Interviewer: The target is a type II toxin-antitoxin system RelE/ParE family toxin from Bacteroidota, with the sequence MALKIEWTANAIEDYKQVVDYLLKEWPLKVAADFVNNLEERVDNLNSFPNIGMASLKDPSIRSIVITKHNKLYYRNSPGKIEILGIFDTRQSPGKNKYD

The starting nanobody, numbered sequentially, is QVQLAETGGGLVQPGGARTLSCAASESISSLYLMGWYRQAPGKPRELVAEIFSNGATSYGDSLKGRFTISRDNAANTVNLQMNNLAPEDTALYYCNAWGITDEIGRDYWGQGTQVTVSS

In silico complex, binder last:
């Protein structure tokens, strides 16, 4: 049975904020490339749900690199992948509530 | 310009069910996110459900699995199945789309359809 991928409301907001930033500061193609890369990496979680690096704070939470500057955090649960947020890796480590 | 049209609203008894549909003027496979928000009188607008073009979903926290969003590519609609409706579900329900394949980052809104749950 294929895994169900769900996004939290926070994750949707993070995603839209990254896209808004890219559209403000970069050409449209940069934002489009981010969106397409993100979708592809999330789709790969259906096949490889444990590919991400596990959080020491909560082993059910994992992260994958989306770009040089962004990690996506997800929870691998029975029957579903829950996308929890997207974190800019240039921010202070103390603001990252998943690591 | 994406135009969105909601159908399926109306009066329903407590415990009842209802399906809302949103038809889009563009192919729904070219819209990154489509979904539903609602606004009850005196309350802020809140997320009900969203679905990505690839089928991934998001649900508002307060809905506790009573609502299901789905895509119907043949009908070119995004549908919200609402079950076990209660008076607190009374609200104006808005269809939303965010982005198209070539124009990301833009929100499009329908005019809303009223769902009223009464005894």
């Amino acid at each position: 049975m294929a895994l169900k991928i769900e996004w939290t409301a926070n994750a949707i907001e993070d995603y839209k904020q990254v896209v808004d930033y890219l559209l403000k500061e970069w050409p449209l193609k940069v934002a489009a490339d981010f969106v397409n890369n993100l979708e592809e990496r999330v789709d790969n979680l259906n096949s490889f749900p444990n590919i991400g690096m596990a959080s020491l704070k909560d082993p059910s939470i994992r992260s994958i690199v989306i770009t040089k500057h962004n990690k996506l955090y997800y929870r691998n649960s029975p029957g579903k992948i829950e996308i929890l947020g997207i974190f800019d890796t240039r921010q202070s480590p103390g603001k990252n509530k998943y690591d | 310009q994406v135009q969105l049209a909601e159908t399926g609203g109306g009066l329903v008894q407590p415990g009842g069910a209802r399906t809302l549909s949103c038809a889009a003027s563009e192919s729904i496979s070219s819209l990154y996110l489509m979904g539903w928000y609602r606004q009850a009188p005196g309350k802020p607008r809140e997320l009900v459900a969203e679905i990505f073009s690839n089928g991934a979903t998001s649900y508002g926290d307060s809905l506790k699995g009573r609502f299901t969003i789905s895509r119907d590519n043949a009908a070119n609609t995004v549908n919200l199945q609402m079950n076990n409706l209660a008076p607190e579900d009374t609200a104006l329900y808005y269809c939303n789309a965010w982005g198209i394949t070539d124009e990301i980052g833009r929100d499009y809104w329908g005019q809303g359809t009223q769902v009223t749950v009464s005894s």

Designer: Every structure and change in binding here is a prediction, not a measurement.

Interviewer: What does Tyr32Trp/Asn54Tyr do to the nanobody?

Designer: It underperforms the starting design in silico. Tyr32 in CDR1 lay against target Val35, and Asn54 in CDR2 grazed target Glu39 and Asp43. The variant cannot be placed reliably, so contacts offer no explanation.

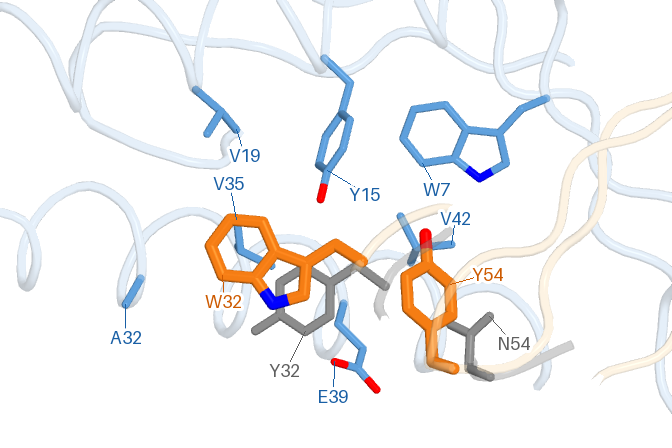
Tyr32Trp/Asn54Tyr near target Val35 and Glu39, with old side chains gray, new ones orange and target residues blue. Each close-up shows one of several predicted models, with close polar atoms joined by dashes; the discussion ignores those that don't recur across predictions.

Interviewer: How about Ser53Arg in CDR2?

Designer: It is a better predicted binder and becomes the current lead. Serine made no stable contact. Arginine hydrogen-bonds to target Asn36 and lies along Glu39, forming a salt bridge. Its length and positive charge probably suit this polar, acidic patch of helix.

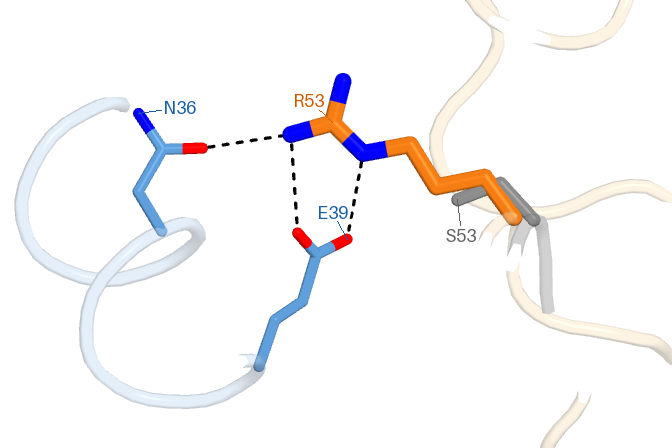
Ser53Arg with target Asn36 and Glu39.

Interviewer: And adding Ala56Ser/Glu103Gly?

Designer: That outperforms the current lead in silico, so both mutations stay. Ser56 keeps alanine's contact with target Ile5 and adds a hydrogen bond to Trp7. In CDR3, Glu103 had no lasting contact, while glycine brushes target Leu23. The binder's Asn54 also gains a hydrogen bond to the Glu39 backbone. Either mutation could be responsible.

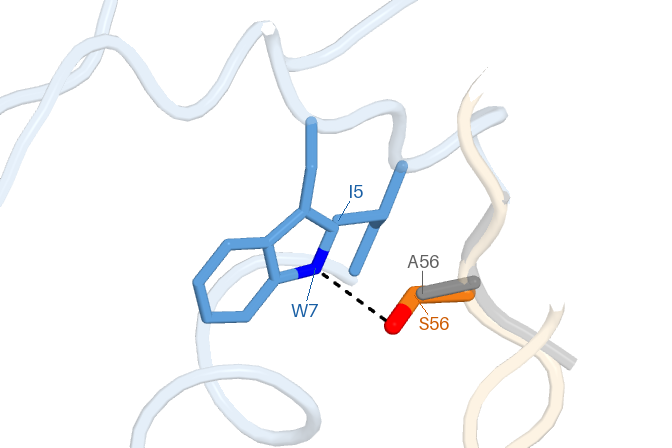
Ala56Ser with target Ile5 and Trp7.

Interviewer: What happens with Phe52Tyr?

Designer: Predicted binding is much poorer. Both rings nestle against target Trp7, Ile12 and Tyr15, but the binder's Asn54 loses its bond to the Glu39 backbone. The added hydroxyl may fit badly in this hydrophobic patch and shift CDR2.

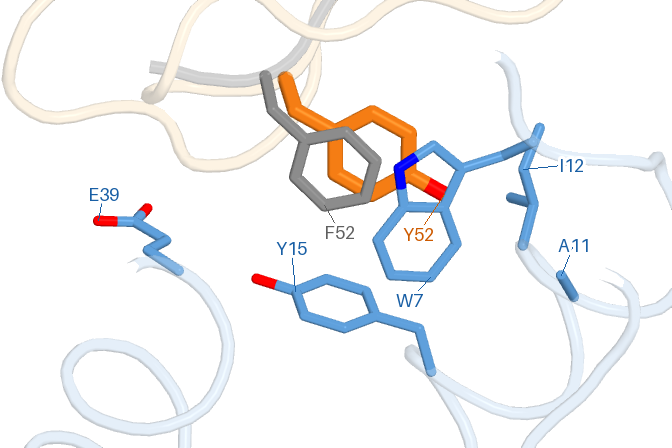
Phe52Tyr among target Trp7, Ile12 and Tyr15.

Interviewer: Where does Leu33Ile/Ser58Thr land?

Designer: It underperforms in silico. Leu33 in CDR1 touched target Ile12 and Tyr15, whereas isoleucine reaches only Tyr15. Thr58 preserves serine's contacts, including a hydrogen bond to the target's Trp7 backbone. The lost hydrophobic contact may matter, though the mutations aren't separated.

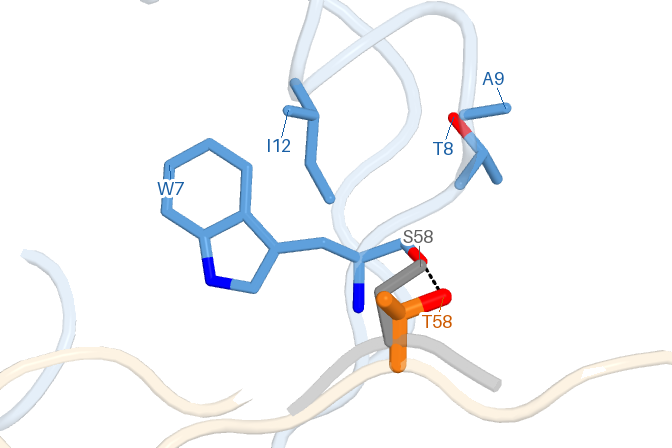
Ser58Thr near target Trp7 and Ile12.

Interviewer: What about Arg53Ile/Asn54Ile?

Designer: This variant is a far poorer predicted binder. Position 53 gives up its bonds to target Asn36 and Glu39, and position 54 its bonds to Asp43 and the Glu39 backbone. Both isoleucines merely touch Glu39, so hydrocarbon seems a poor substitute on this charged surface.

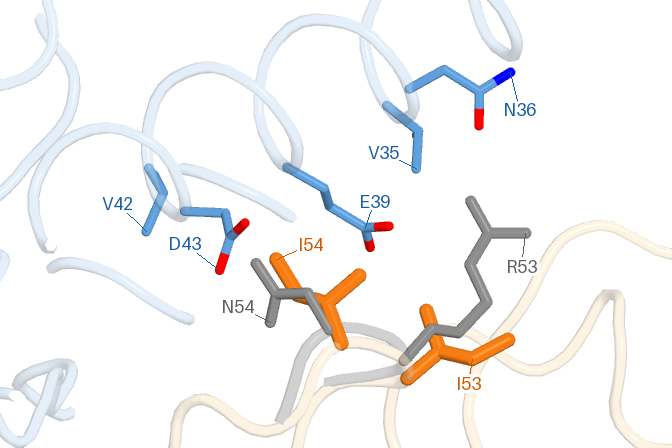
Arg53Ile/Asn54Ile facing target Asn36, Glu39 and Asp43.

Interviewer: How does Glu50Ile fare?

Designer: In silico, it underperforms by a wide margin. Glu50 in CDR2 salt-bridged target Lys16 in the starting design, but only skims Lys16 and Ile12 in the current lead. Isoleucine settles against Ile12, while the binder's Asn54 loses its bond to the Glu39 backbone. An acid near Lys16 may help, but the contacts don't fully explain the drop.

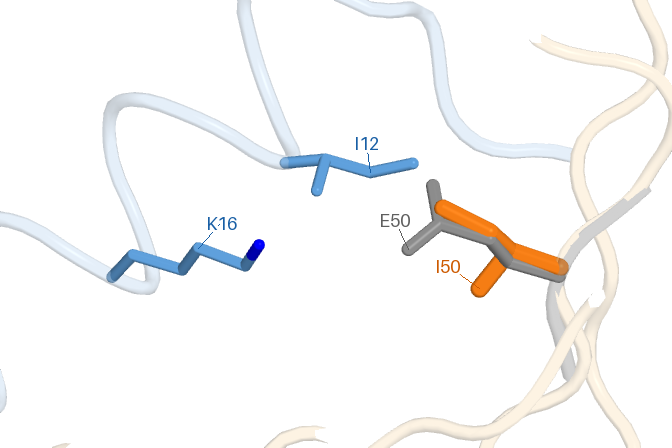
Glu50Ile with target Ile12 and Lys16.

Interviewer: And Phe52Asp/Ser58Tyr?

Designer: It is a poorer predicted binder. Asp52 trades the ring's hydrophobic contacts for a hydrogen bond to target Trp7. Tyr58 spreads over target Trp7, Thr8, Ala9 and Ile12 but lacks serine's bond to the backbone, and the binder's Ser56 loses its bond to Trp7. The broader coverage apparently cannot repay those losses.

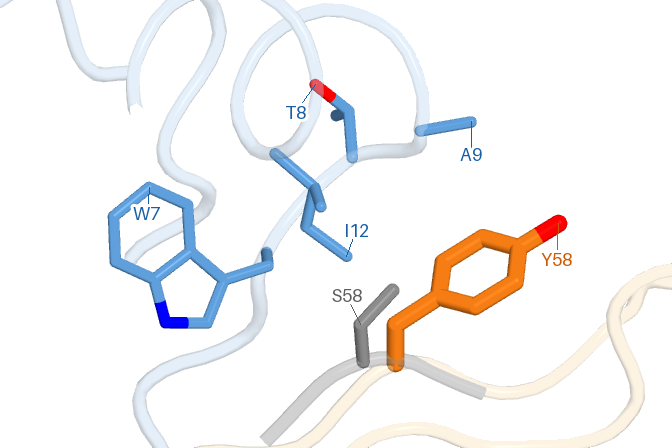
Ser58Tyr with target Trp7, Thr8, Ala9 and Ile12.

Interviewer: What does Tyr32Leu do?

Designer: Predicted binding is about unchanged, and tyrosine stays. Leucine also rests against target Val35, suggesting that this contact needs no aromatic ring.

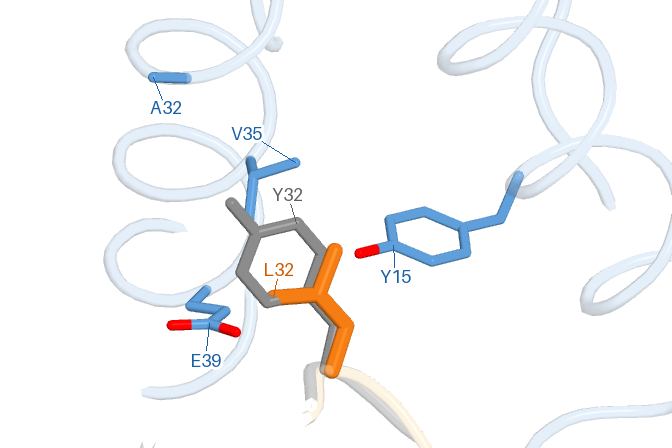
Tyr32Leu beside target Val35.

Interviewer: How about Ser58Val/Ile100Met?

Designer: The pair underperforms heavily in silico. In CDR3, Met100 keeps isoleucine's contacts with target Val19, Leu23 and Leu28 and adds Ala31. Val58 has no hydroxyl and drops the bond to the target's Trp7 backbone, while the binder's Asn54 disengages from Glu39. The lost hydrogen bonds may outweigh the extra reach.

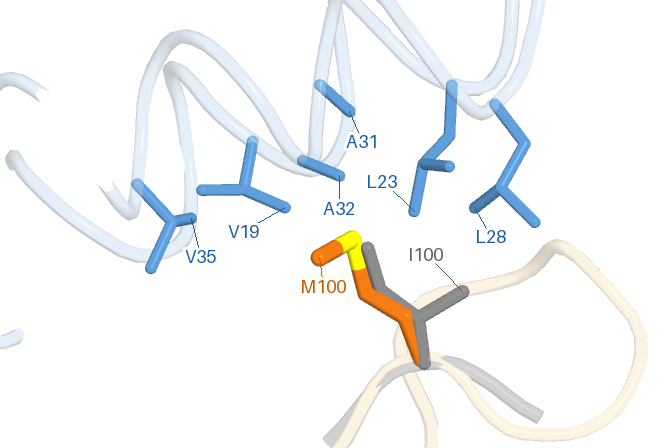
Ile100Met among target Val19, Leu23, Leu28 and Ala31.

Interviewer: And Thr57Ile/Trp98Arg?

Designer: Predicted binding is far poorer. Ile57 retains threonine's backbone pairing with target Ile5 and Trp7. Trp98 in CDR3 covered target Tyr15, Lys16 and Val19. Arginine gains a salt bridge to Asp20, but abandons Tyr15 and Val19 and puts positive charge beside Lys16, making it the likelier cause.

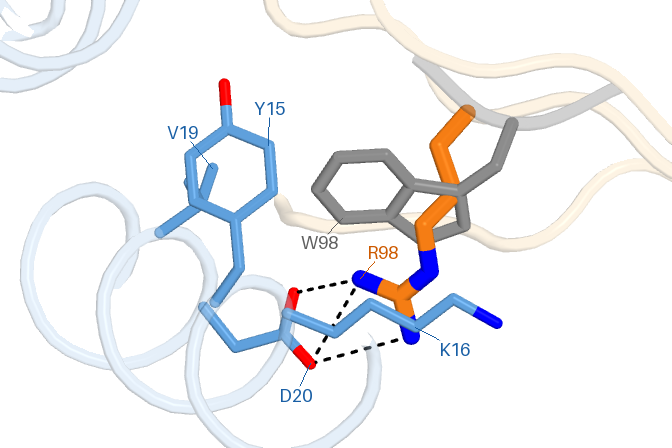
Trp98Arg with target Tyr15, Lys16, Val19 and Asp20.

Interviewer: What comes of Phe52Asn/Arg53Met?

Designer: It badly underperforms the current lead in silico. The mutations remove the ring against target Trp7, Ile12 and Tyr15 and the charge facing Glu39. Losing both plausibly hurts, but the modelled complex is too uncertain to show new contacts.

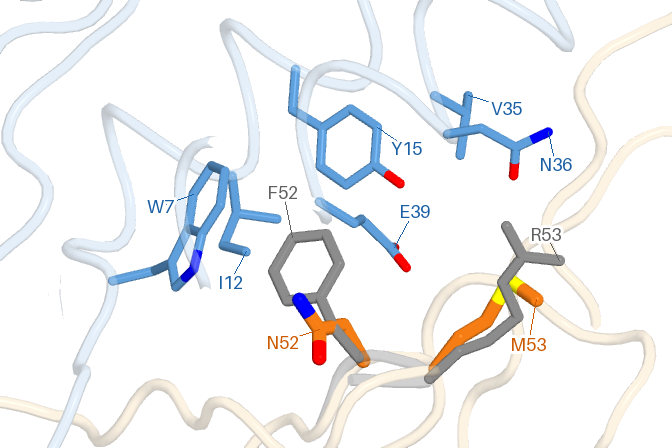
Phe52Asn/Arg53Met near target Trp7, Ile12, Tyr15 and Glu39.

Interviewer: What about Asn54Gly/Gly105Ser?

Designer: This is a better predicted binder, and it takes over as the current lead. Gly54 gives up asparagine's bond to target Asp43 but bonds to Glu39 through its own backbone. In CDR3, Gly105 only grazed target Asp20 and Leu23, whereas serine hydrogen-bonds to Asp20. Glycine's flexibility, serine's hydroxyl or both could explain the gain.

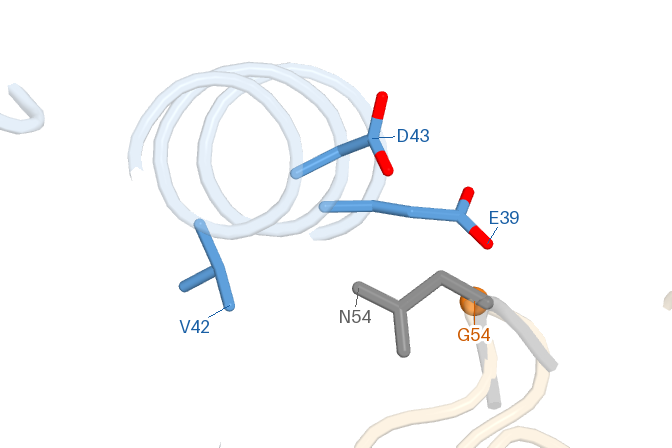
Asn54Gly near target Glu39, Val42 and Asp43.

Interviewer: How does Tyr32Trp/Ile104Val do?

Designer: It underperforms in silico. Trp32 extends beyond target Val35 to Val19, Ala31 and Ala32, while Val104 in CDR3, like isoleucine, just brushes Leu23. However, the binder's Ile100 loses Val19, and Gly54 loses its bond to Glu39. The larger ring may crowd its neighbors.

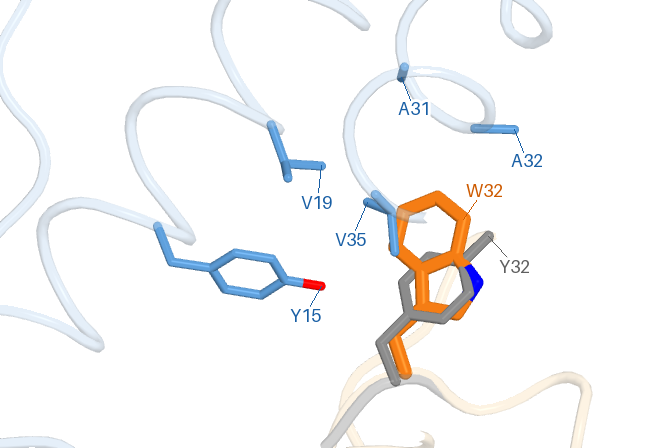
Tyr32Trp with target Val19, Ala31, Ala32 and Val35.

Interviewer: And Phe52Tyr/Tyr59Asp?

Designer: It is a much poorer predicted binder. Tyr52 keeps phenylalanine's contacts, as it did when it proved costly alone. Tyr59 lightly touched target Glu6, and aspartate there brings negative charges together, possibly adding repulsion.

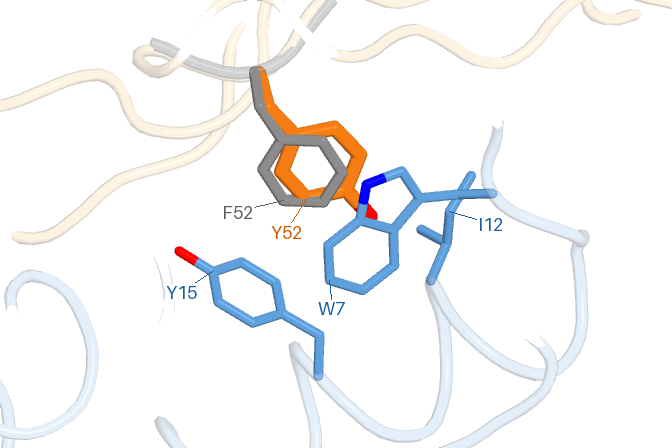
Phe52Tyr with target Trp7, Ile12 and Tyr15.

Interviewer: What happens with Trp98Gln/Ile100Val?

Designer: That variant underperforms sharply in silico. Gln98 keeps only target Lys16, losing Tyr15 and Val19, and the shorter Val100 also misses Val19. The binder's Gly54 and Ser105 lose their hydrogen bonds too. Uncovering this hydrophobic helix face probably loosens the interface.

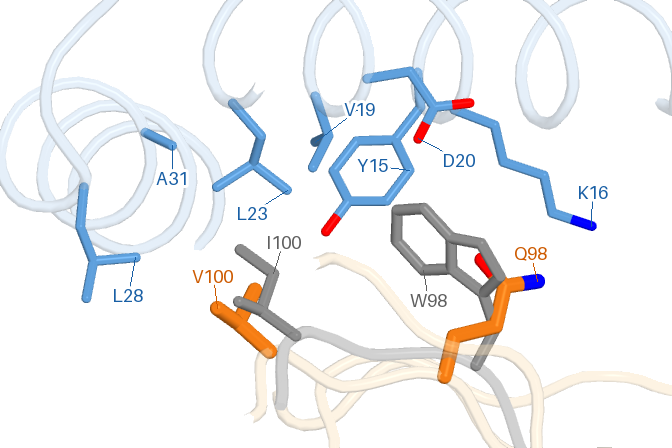
Trp98Gln/Ile100Val along target Tyr15, Lys16, Val19, Leu23 and Leu28.

Interviewer: What about Ile104Ser?

Designer: It is a comparable predicted binder and isn't kept. Either side chain makes only glancing contact with target Leu23, so this position seems to contribute little.

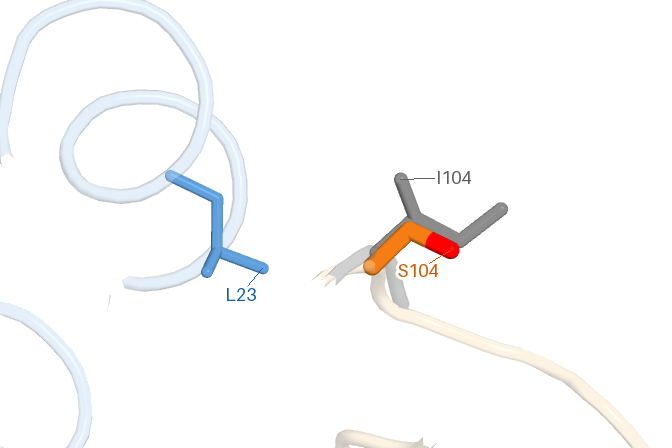
Ile104Ser near target Leu23.

Interviewer: And Tyr32Pro/Thr57Asn?

Designer: It roughly matches the current lead in silico, so neither is adopted. Pro32 still meets target Val35, and Asn57 keeps the pairing with target Ile5 and Trp7, which relies on backbone atoms. Some contacts elsewhere come and go, with little net effect.

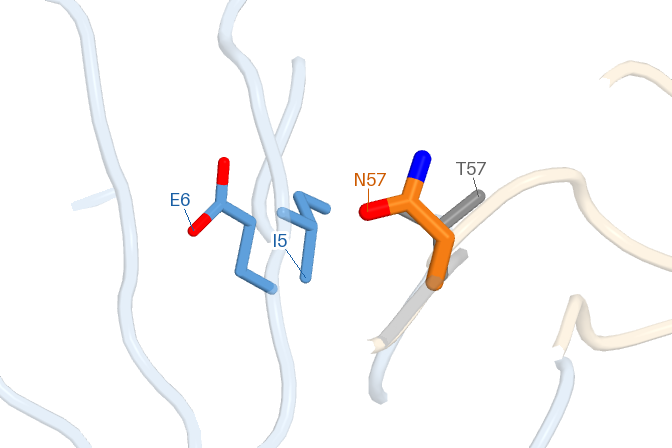
Thr57Asn beside target Ile5 and Glu6.

Interviewer: Which design comes out best overall?

Designer: The one carrying Ser53Arg/Asn54Gly/Ala56Ser/Glu103Gly/Gly105Ser. It is a far better predicted binder than the starting design, with a confidently modelled interface. Its sequence is QVQLAETGGGLVQPGGARTLSCAASESISSLYLMGWYRQAPGKPRELVAEIFRGGSTSYGDSLKGRFTISRDNAANTVNLQMNNLAPEDTALYYCNAWGITDGISRDYWGQGTQVTVSS

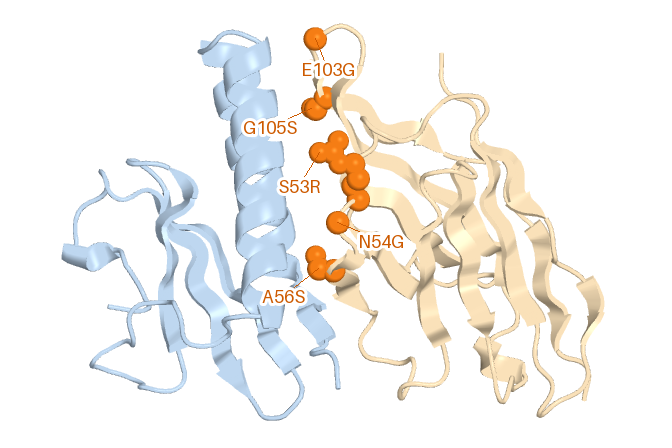
The final complex, with target pale blue, binder pale orange and side chains that differ from the start as orange spheres.

Interviewer: What does this target want from a binder?

Designer: The predictions favor hydrophobic cover from the binder's Phe52 over target Trp7, Ile12 and Tyr15, Leu33 beside Tyr15, and Trp98 and Ile100 along the helical surface from Tyr15 to Leu28. At the target's strand, they favor backbone pairing through binder position 57, flanked by small hydroxyl side chains at 56 and 58.

They also favor polar partners for the target's acids: Arg53 for Glu39, the clearest isolated gain, and Gly54 and Ser105, which arrive together, for Glu39 and Asp20. Binder position 104 tolerates serine, and 32 tolerates leucine or proline.

They argue against tyrosine at 52 and isoleucine in place of Glu50. On evidence from paired mutations, they also discourage tryptophan at 32, hydrophobic residues at 53 and 54, polar replacements for Trp98, and like charges beside target Lys16 or Glu6.